# Gripping a Repressor Helix: Oil, Hydroxyls and Charge Side by Side

What does this site ask of a binder? The target is a transcriptional repressor from Acinetobacter, and the patch in question mixes several chemistries in a small space. Its helices offer tyrosine rings, a leucine, small hydroxyl side chains, a glutamate and an arginine. Nearby loops add a phenylalanine, a histidine, a second arginine and a glutamine. A binder must cover the oily parts while placing the right charge opposite each charged residue.

The structures and outcomes below are all computed, not measured, so experiments could disagree.

Target: MNHTVNMDELVKKLRAAKVRATLPRLLILRILSESNQAMTAYEIEKAVAELNSTLFLTSIYTVLRSLEQANIIQRYHKPGERQAVFSIGTQSGSVICECIKCKKRIEVDQRELDQNLQQFYQQQQLNVKSYNLIIQVECKECT

Starting binder, an 86-residue helical minibinder: MSYEDELVETFKDIRLEEFEDPLKYMFNKMKAKAKTGDPYFIKKFKTLVRVEKRALKKFRKKYKGDPAKIKLVSELEKWIEENKNN

Here is the predicted structure of the unmutated complex.
């Protein structure tokens, strides 16, 4: 938690998405912005408590759902895992690429993959409304 | 915005197959707070249970005629009843 995240930028991000910039939302957004891994609600709650022990969050999921609905964070389940994880990003047509060893999320340009998926199903007279694809790799640092 | 309104928004447009995790997480967390005897958290726990049950009733109506989804709704309703009084 030593990385300085500009709180003004987080407030601007929430306001641009028409979400009121409350302290709980700012803290959770900061935690997720500074993490290189997706986090469960339990892990987020623990991190909030370490940052501000006087702040009581009655419902982490209320904050997480508001951020998810605003397309500021995304929610998914890793294969074989029952708990949802959350990370910075959008929900629409998403490819998640994650290292199986270090669990870091790896950004990949998914535009070509998305175009190929759309074209494949369009040739079969189907419109793809959504998909979620989770790709597990060994990143260059863990190879 | 009231606590109840926030809960309703939390469950708005959520898919049934995604509902189990937040239902159980929020239930267990608020139940633990209510068990301290604090009237504030006792009231919040009762509100949460009511809203969760209402969401399950909406799913039951929405998925009438889908046995697999109705089975999941019934399992979650049973889970709430078995866990709300201990």
């Amino acid at each position: 938690m030593n990385h300085t995240v500009n709180m003004d930028e987080l407030v601007k991000k929430l306001r641009a998405a028409k979400v009121r910039a409350t302290l709980p939302r700012l803290l959770i957004l900061r935690i997720l912005s500074e993490s290189n891994q997706a986090m469960t609600a339990y892990e987020i709650e623990k991190a909030v408590a370490e940052l501000n022990s006087t702040l009581f969050l009655t419902s982490i999921y209320t904050v997480l759902r508001s951020l998810e609905q605003a397309n500021i964070i995304q929610r998914y389940h890793k294969p074989g895992e029952r708990q949802a994880v959350f990370s910075i990003g959008t929900q629409s047509g998403s490819v998640i690429c994650e290292c199986i060893k270090c669990k870091k999320r790896i950004e990949v340009d998914q535009r070509e993959l998305d175009q190929n998926l759309q074209q494949f199903y369009q040739q079969q007279q189907l419109n793809v409304k959504s998909y979620n694809l989770i790709i597990q790799v060994e990143c260059k640092e863990c190879t | 915005m009231s606590y109840e309104d926030e809960l309703v928004e939390t469950f708005k447009d959520i898919r049934l197959e995604e509902f189990e995790d937040p239902l159980k997480y929020m239930f267990n967390k608020m139940k633990a707070k209510a068990k301290t005897g604090d009237p504030y958290f006792i009231k919040k726990f009762k509100t949460l249970v009511r809203v969760e049950k209402r969401a399950l009733k909406k799913f039951r109506k929405k998925y009438k005629g889908d046995p697999a989804k109705i089975k999941l709704v019934s399992e979650l309703e049973k889970w709430i009843e078995e866990n709300k009084n201990n």

How does the starting design sit? In its modelled pose, binder helix 1 lies along target Tyr61, Thr62 and Arg65, with Thr10 in the middle. Binder helix 2 brings Tyr25 and Lys29 to target Glu45, and Glu20 to target Arg82. Each trial applies its mutations to the working design, meaning the best design so far.

## Trial 1: Gln1, Ile10, Glu44

Is the predicted binding lower or higher after glutamine in place of Met1, isoleucine in place of Thr10 and glutamate in place of Lys44?

Prediction: Higher. The variant becomes the working design. In helix 1, Thr10 touches target Tyr61, Thr62 and Arg65 and hydrogen-bonds to the last two; Ile10 keeps the touch but loses both bonds. Positions 1 and 44 have no steady contact before or after. The pose shifts, and binder Asp13 gains a salt bridge with target Arg65, while binder Glu18 loses one with Arg75. Ile10's oilier side chain may suit Tyr61, but the mutations came together.

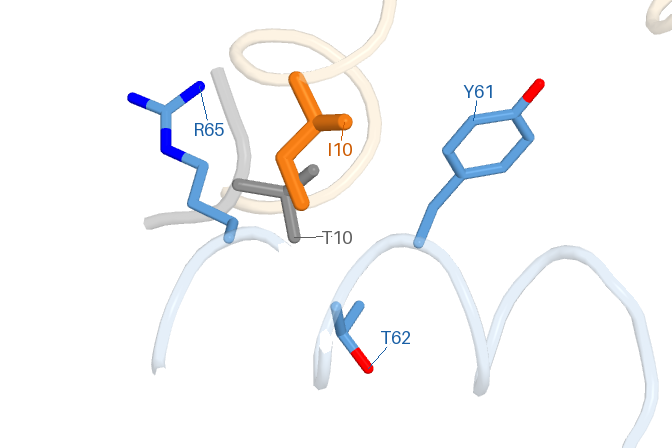
Close-up of isoleucine in place of Thr10, with the old side chain gray, the new one orange and target Tyr61, Thr62 and Arg65 blue. Here and below, any dashes link polar atoms that lie close in one sampled model; only those that persist from model to model count as bonds in the text.

## Trial 2: Pro15, Tyr41, Arg57

How would proline in place of Arg15, tyrosine in place of Phe41 and arginine in place of Lys57 change the interaction with the target?

Prediction: It would strengthen it, and these mutations are carried forward. Arg15, in the loop after helix 1, rests on target His77, and Pro15 loses that contact. In helix 3, Phe41 and Tyr41 both lie against target Phe56, ring to ring. Position 57 touches nothing steadily either way. Binder Asp21 also loses hydrogen bonds to Tyr42 and Gln83, so the contacts do not explain the gain.

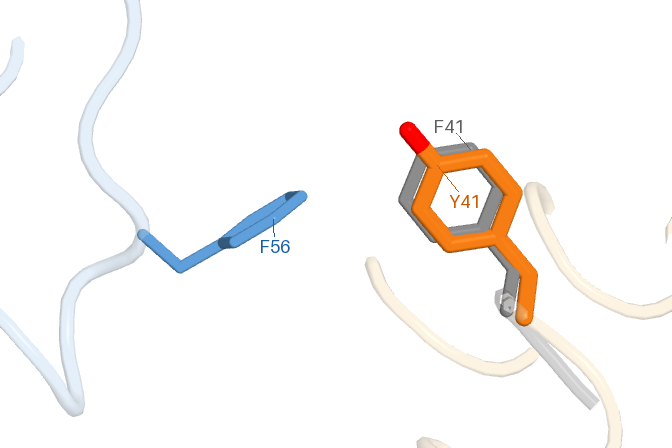
Close-up of tyrosine in place of Phe41, with target Phe56.

## Trial 3: Tyr13, Tyr22, Tyr26

Would tyrosine in place of Asp13, Pro22 and Met26 disrupt binding to the target?

Prediction: Yes, binding is badly disrupted, and the working design stays as it was. Asp13 pairs with target Arg65 at the end of helix 1. In helix 2, Pro22 covers target Tyr42 and Tyr61, and Met26 covers Leu57, Thr58 and Tyr61. With three tyrosines, the model no longer places the binder reliably. Losing the negative charge opposite Arg65 probably hurts, though the bulkier rings may share the blame.

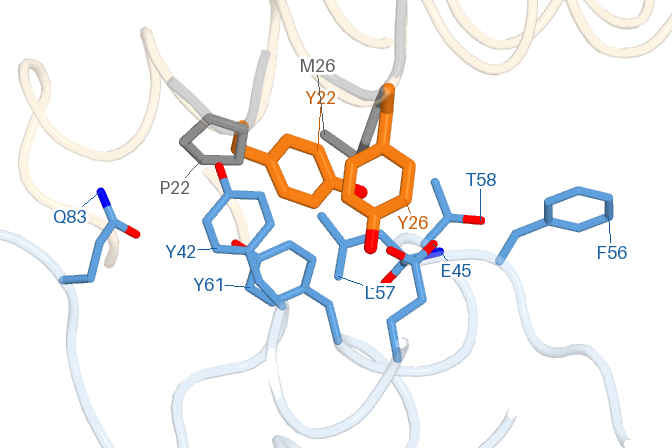
Close-up of tyrosine in place of Pro22 and Met26, laid onto the earlier design's pose, with target Tyr42, Leu57 and Tyr61 among the residues drawn.

## Trial 4: Asn7, His25, Val26

Is predicted binding enhanced by asparagine in place of Leu7, histidine in place of Tyr25 and valine in place of Met26?

Prediction: No, it is greatly diminished, and the mutations are dropped. Leu7 in helix 1 covers target Thr58 and Thr62. Tyr25 in helix 2 touches Tyr42, Glu45 and Leu57 and hydrogen-bonds to Glu45, with Met26 beside it on Leu57, Thr58 and Tyr61. The variant has no dependable pose. All three replacements are smaller, and Asn7 is also polar, so lost oily cover is a likely cause.

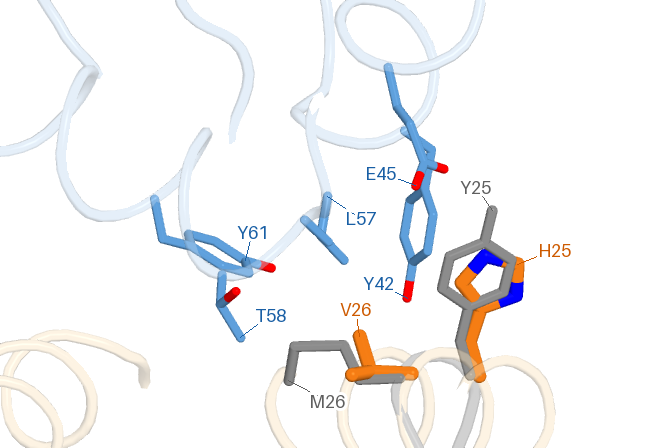
Close-up of histidine in place of Tyr25 and valine in place of Met26, laid onto the earlier design's pose, with target Tyr42, Glu45 and Leu57 among the residues drawn.

## Trial 5: Trp3, Arg6, Asn17

Tag this variant as better, worse or tie: tryptophan in place of Tyr3, arginine in place of Glu6 and asparagine in place of Glu17.

Prediction: Worse, by a wide margin; the working design is unchanged. In helix 1, Tyr3 hydrogen-bonds to target Thr58 and Glu6 rests on Thr62. Glu17, at helix 2, reaches target Arg82 through its backbone rather than its side chain. None of these contacts can be traced in the variant, whose placement is uncertain. Trp3 lacks tyrosine's hydroxyl, which may matter at Thr58, but no single mutation can be singled out.

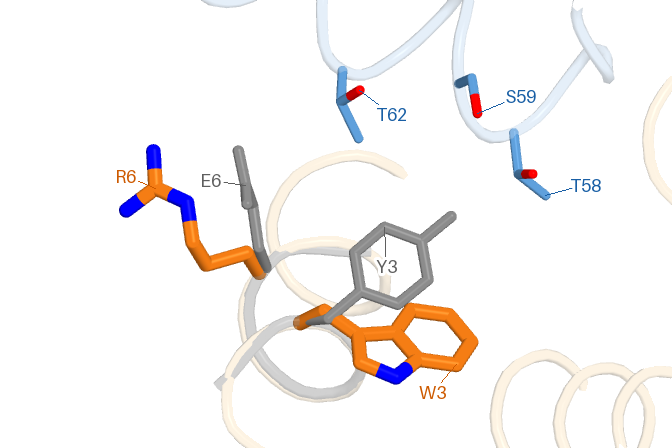
Close-up of tryptophan in place of Tyr3 and arginine in place of Glu6, laid onto the earlier design's pose, with target Thr58, Ser59 and Thr62.

## Trial 6: His10, Arg14, His33

Label this variant gain, loss or neutral for binding: histidine in place of Ile10, arginine in place of Ile14 and histidine in place of Lys33.

Prediction: Loss, and a large one, so nothing is kept. Ile10 covers target Tyr61, Thr62 and Arg65, while Ile14 in the following loop also meets Tyr61. Lys33, in helix 2, lies along target Phe56. The mutated binder cannot be positioned with confidence. Two oily side chains near Tyr61 give way to polar ones, a plausible reason for the loss.

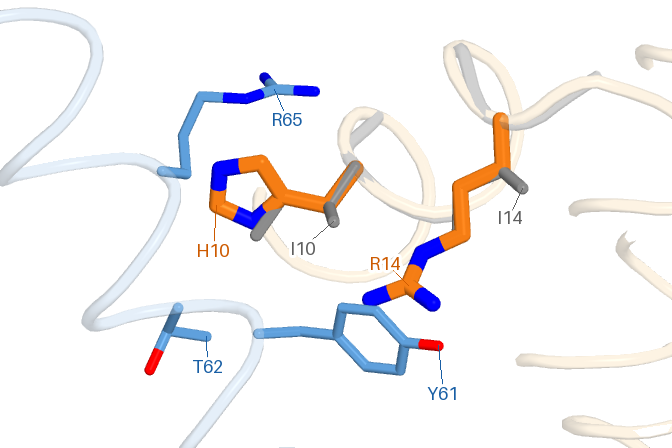
Close-up of histidine in place of Ile10 and arginine in place of Ile14, laid onto the earlier design's pose, with target Tyr61, Thr62 and Arg65.

## Trial 7: Ala22, Met25, Phe29

Is the predicted binding lower or higher after alanine in place of Pro22, methionine in place of Tyr25 and phenylalanine in place of Lys29?

Prediction: Much lower, and the working design stands. All three positions are in helix 2. Pro22 touches target Tyr42 and Tyr61, Tyr25 hydrogen-bonds to Glu45, and Lys29 forms a salt bridge with that same glutamate. The variant's pose is unreliable. Neither Met25 nor Phe29 carries a charge or hydroxyl to answer Glu45, which probably contributes.

## Trial 8: Leu10, Leu33, His41

How would leucine in place of Ile10, leucine in place of Lys33 and histidine in place of Tyr41 change the interaction with the target?

Prediction: It would weaken it severely, and the mutations are set aside. Ile10 meets target Tyr61, Thr62 and Arg65; Lys33 and Tyr41 both touch Phe56, from helices 2 and 3. The variant settles into no trustworthy pose. Leu10 is as oily as isoleucine, so greasiness alone does not explain the result, and the old contacts do not show which mutation is responsible.

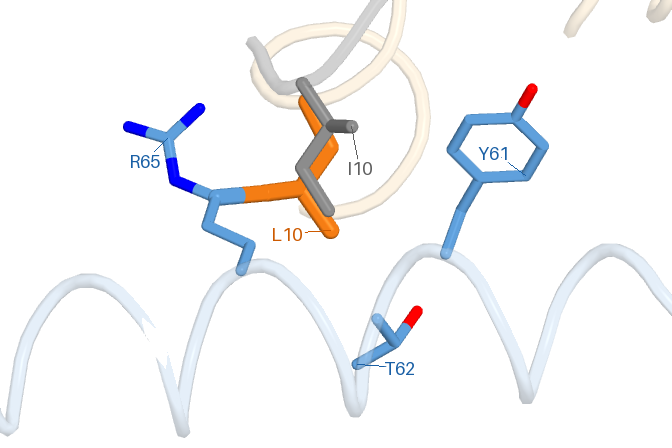
Close-up of leucine in place of Ile10, with target Tyr61, Thr62 and Arg65.

## Trial 9: Ser12, Met14, Leu33

Would serine in place of Lys12, methionine in place of Ile14 and leucine in place of Lys33 disrupt binding to the target?

Prediction: No, it enhances binding, and this variant becomes the working design. Position 12 has no steady contact with either residue. Met14 keeps Ile14's place on target Tyr61, and Leu33 keeps Lys33's place on Phe56, where an oily side chain plausibly suits the ring better. Elsewhere, binder Tyr3 now also touches Thr62, Pro15 reaches His77, and Pro22 trades Tyr61 for Gln83. The gain belongs to the set.

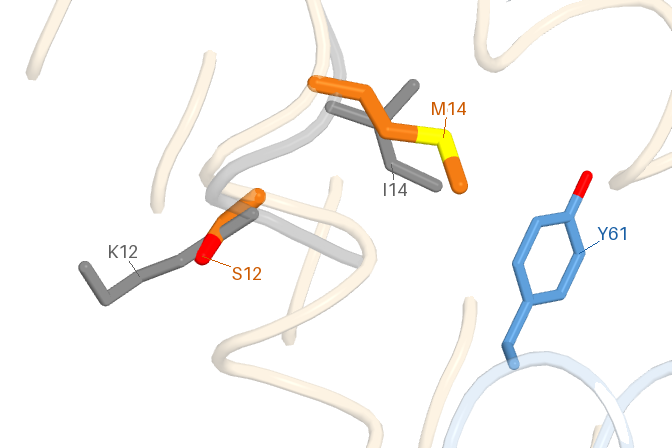
Close-up of methionine in place of Ile14 and serine in place of Lys12, with target Tyr61.

## Trial 10: Thr3, Asp18, Met21

Is predicted binding enhanced by threonine in place of Tyr3, aspartate in place of Glu18 and methionine in place of Asp21?

Prediction: No, it is sharply diminished, so the working design remains. Glu18, in helix 2, hydrogen-bonds to target His77, to the backbone of Ala84 and, through its own backbone, to Gln83. Asp18 keeps only a contact with Arg82. Thr3 loses Tyr3's hold on Thr58 and Thr62, while Met21 settles on Tyr42. Aspartate has the same charge as glutamate but is shorter, which may be why it falls short.

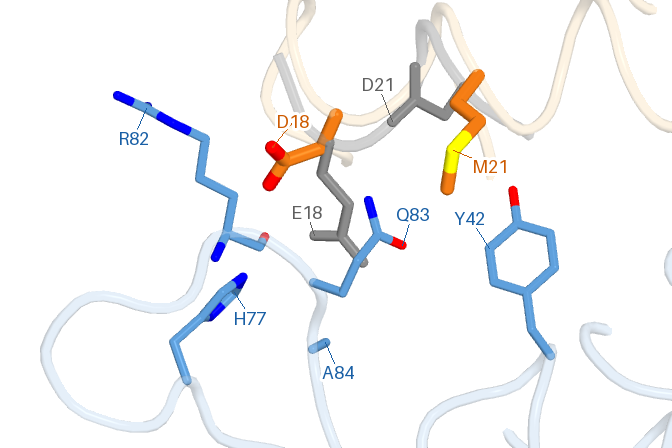
Close-up of aspartate in place of Glu18 and methionine in place of Asp21, with target Tyr42, His77, Arg82, Gln83 and Ala84.

## Trial 11: Ala7, Phe10, Val33

Tag this variant as better, worse or tie: alanine in place of Leu7, phenylalanine in place of Ile10 and valine in place of Leu33.

Prediction: Worse, and heavily so; none of it is kept. Leu7 covers target Thr58 and Thr62, Ile10 covers Tyr61, Thr62 and Arg65, and Leu33 covers Phe56. The variant's position on the target is unclear. All three replacements are oily, so size is the likelier problem: two are smaller than before and one is larger.

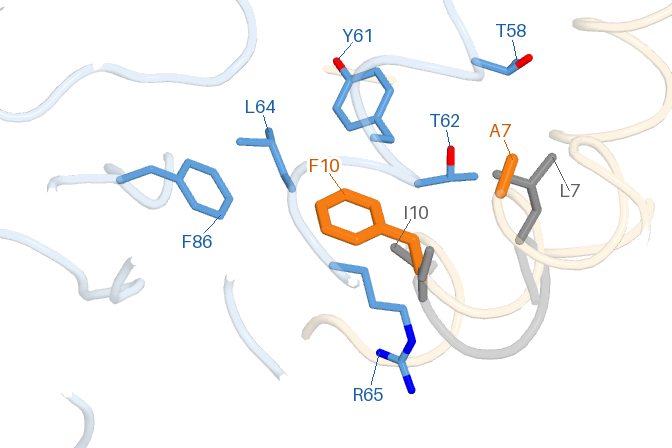
Close-up of phenylalanine in place of Ile10 and alanine in place of Leu7, with target Thr58, Tyr61, Thr62 and Arg65 among the residues drawn.

## Trial 12: Val10, Val13, Tyr18

Label this variant gain, loss or neutral for binding: valine in place of Ile10, valine in place of Asp13 and tyrosine in place of Glu18.

Prediction: Loss, again large, and the working design is retained. Ile10 sits on Tyr61, Thr62 and Arg65 of the target, Asp13 pairs with Arg65, and Glu18 bonds with His77, Gln83 and Ala84. The model finds no convincing pose for the variant. Two negative charges disappear near target arginines, a probable but unisolated cause.

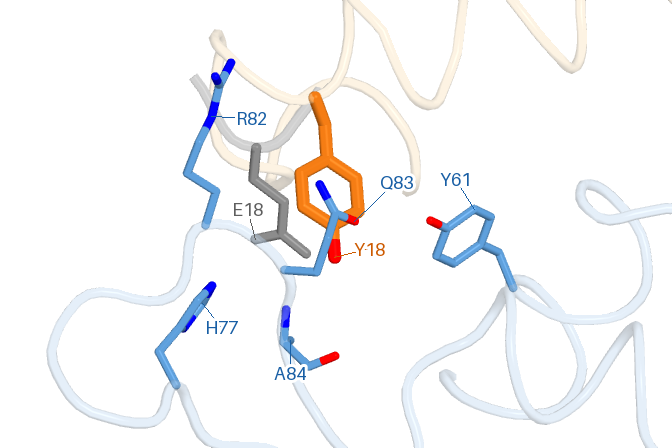
Close-up of tyrosine in place of Glu18, laid onto the earlier design's pose, with target His77, Arg82, Gln83 and Ala84 among the residues drawn.

## Trial 13: Asn9, Pro13, Ile21

Is the predicted binding lower or higher after asparagine in place of Glu9, proline in place of Asp13 and isoleucine in place of Asp21?

Prediction: Far lower, and the mutations go no further. Positions 9 and 21 make only glancing contact with the target before and after. Asp13 is different: its salt bridge with target Arg65 vanishes with Pro13. Binder Glu20 also loses its salt bridge with Arg82, and Pro15 and Pro22 lose His77 and Gln83. Proline cannot carry the charge Arg65 seems to want, which makes position 13 the leading suspect.

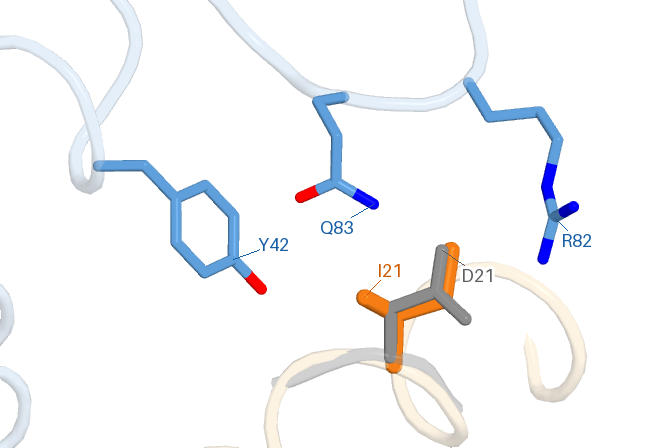
Close-up of isoleucine in place of Asp21, with target Tyr42, Arg82 and Gln83.

## Trial 14: His3, Trp10, Tyr15

How would histidine in place of Tyr3, tryptophan in place of Ile10 and tyrosine in place of Pro15 change the interaction with the target?

Prediction: It would weaken it greatly, leaving the working design in place. Tyr3 bonds to target Thr58 and touches Thr62, Ile10 covers Tyr61, Thr62 and Arg65, and Pro15 rests on His77. No firm pose survives the changes. Trp10 is far bulkier than isoleucine and may not fit the same space, though the other two mutations could matter as well.

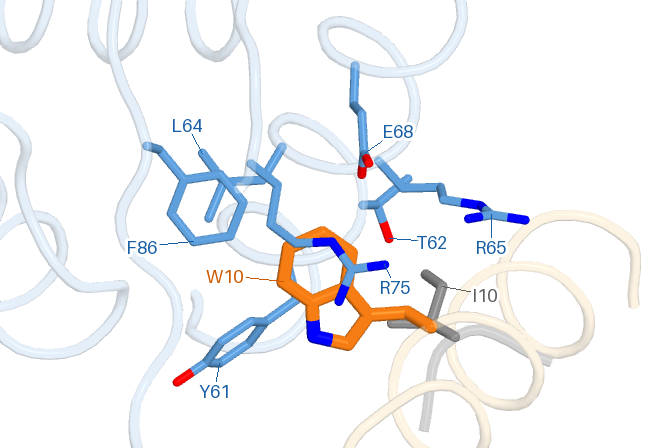
Close-up of tryptophan in place of Ile10, with target Tyr61, Thr62 and Arg65 among the residues drawn.

## Trial 15: Asp18, Ala20, Phe48

Would aspartate in place of Glu18, alanine in place of Glu20 and phenylalanine in place of Leu48 disrupt binding to the target?

Prediction: Yes, binding is strongly disrupted, and the working design does not change. Glu18 bonds with target His77, Gln83 and Ala84, and Glu20 forms a salt bridge with Arg82. Leu48, in helix 3, only grazes Thr58. The variant cannot be placed reliably. Ala20 has no charge to offer Arg82, a likely part of the loss.

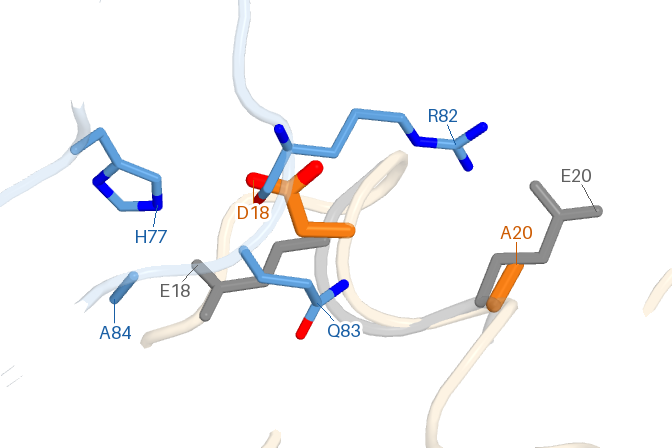
Close-up of aspartate in place of Glu18 and alanine in place of Glu20, laid onto the earlier design's pose, with target His77, Arg82, Gln83 and Ala84.

## Trial 16: Glu7, Pro18, Leu29

Is predicted binding enhanced by glutamate in place of Leu7, proline in place of Glu18 and leucine in place of Lys29?

Prediction: No, it is diminished by a wide margin, and all three are discarded. Leu7 lies on target Thr58 and Thr62, Glu18 bonds around His77 and Gln83, and Lys29 pairs with Glu45. The resulting pose is not credible. Charge appears where an oily residue sat and vanishes where two charged ones worked, a mismatch that probably explains much of the loss.

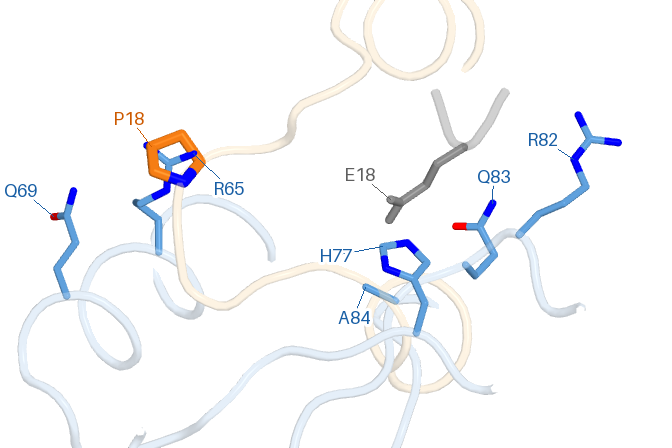
Close-up of proline in place of Glu18, laid onto the earlier design's pose, with target His77, Arg82, Gln83 and Ala84 among the residues drawn.

## Trial 17: Tyr6, Glu10, Tyr13

Tag this variant as better, worse or tie: tyrosine in place of Glu6, glutamate in place of Ile10 and tyrosine in place of Asp13.

Prediction: Worse, by a large amount, so the working design holds. All three positions are in helix 1. Glu6 touches target Thr62, Ile10 covers Tyr61, Thr62 and Arg65, and Asp13 pairs with Arg65. The variant yields no settled pose. Glu10 places a charge where an oily side chain met Tyr61, which may cost more than any attraction to Arg65 returns.

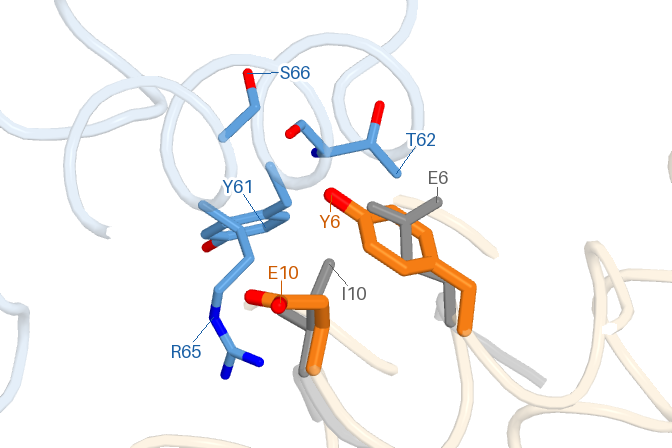
Close-up of glutamate in place of Ile10 and tyrosine in place of Glu6, laid onto the earlier design's pose, with target Tyr61, Thr62, Arg65 and Ser66.

## Trial 18: Tyr7, Ile13, Tyr26

Label this variant gain, loss or neutral for binding: tyrosine in place of Leu7, isoleucine in place of Asp13 and tyrosine in place of Met26.

Prediction: Loss, and a severe one; the working design is untouched. Leu7 covers target Thr58 and Thr62, Asp13 pairs with Arg65, and Met26 in helix 2 touches Leu57. Confidence in the variant's pose is lost. Ile13 cannot form the salt bridge with Arg65, a reasonable partial explanation.

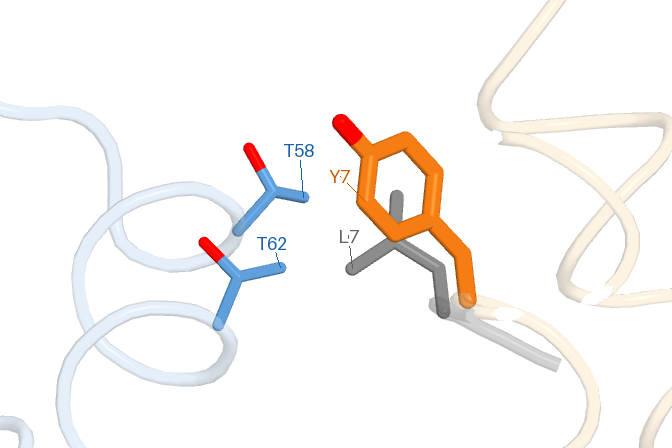
Close-up of tyrosine in place of Leu7, laid onto the earlier design's pose, with target Thr58 and Thr62.

## Trial 19: Leu6, Lys18, Ile20

Is the predicted binding lower or higher after leucine in place of Glu6, lysine in place of Glu18 and isoleucine in place of Glu20?

Prediction: Much lower, and the mutations are rejected. Glu6 rests on target Thr62, Glu18 bonds with His77, Gln83 and Ala84 and touches Arg82, and Glu20 pairs with Arg82. The variant has no reliable pose. Lys18 brings positive charge toward Arg82 just as Ile20 removes a negative one, so repulsion is a likely factor.

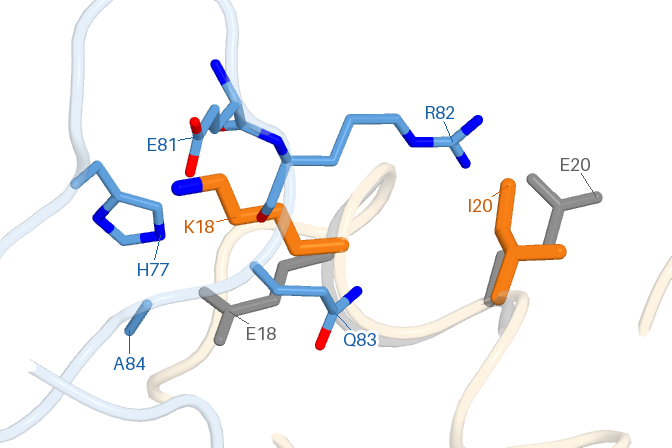
Close-up of lysine in place of Glu18 and isoleucine in place of Glu20, laid onto the earlier design's pose, with target His77, Arg82, Gln83 and Ala84 among the residues drawn.

## The final design

Which design comes out best? It is the one from Trial 9, carrying the mutations of Trials 1, 2 and 9 together, and it is predicted to bind far better than the start.

Final binder: QSYEDELVEIFSDMPLEEFEDPLKYMFNKMKALAKTGDPYYIKEFKTLVRVEKRALRKFRKKYKGDPAKIKLVSELEKWIEENKNN

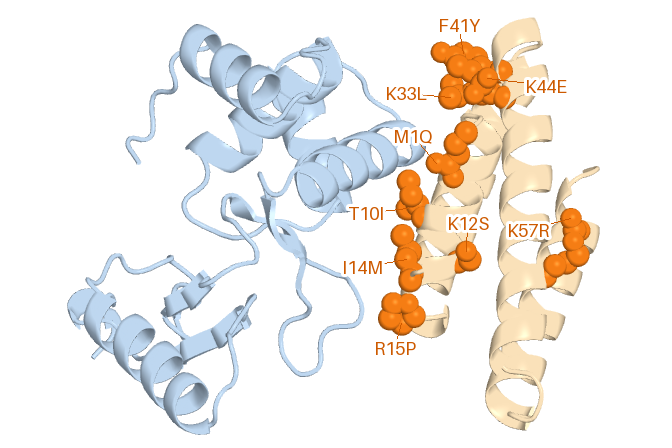
The whole final complex, with the target pale blue, the binder pale orange and the side chains that differ from the start shown as orange spheres.

## What does this target want from a binder?

The predictions favor an oily strip flanked by well-placed charges. In helix 1, Leu7 and Ile10 cover target Thr58, Tyr61, Thr62 and Arg65. Every replacement tried for either accompanies a large loss, including other oily residues, so size and shape seem to count as well as greasiness. Tyr3 adds a hydrogen bond to Thr58, and Met14 covers Tyr61.

Charge should be matched. Asp13 faces target Arg65, Glu20 faces Arg82, and Lys29, helped by Tyr25, faces Glu45. Uncharged replacements at 13, 20 and 29 all appear in much weaker variants. Glu18 looks especially demanding: aspartate, tyrosine, proline and lysine all coincide with large losses.

Around target Phe56, oily or aromatic side chains at 33 and 41 fit the improved designs. Leu33 also appears in a failed set, so it does not guarantee success. Met26 supports the center through Leu57, and neither tyrosine nor valine serves in its place in the sets tried.

What should be avoided? The predictions speak against removing or reversing the charges that face Arg65, Arg82 and Glu45, and against polar or much bulkier residues at position 10. Because mutations came in threes, these are patterns rather than proofs, and testing them one at a time would show which really matter.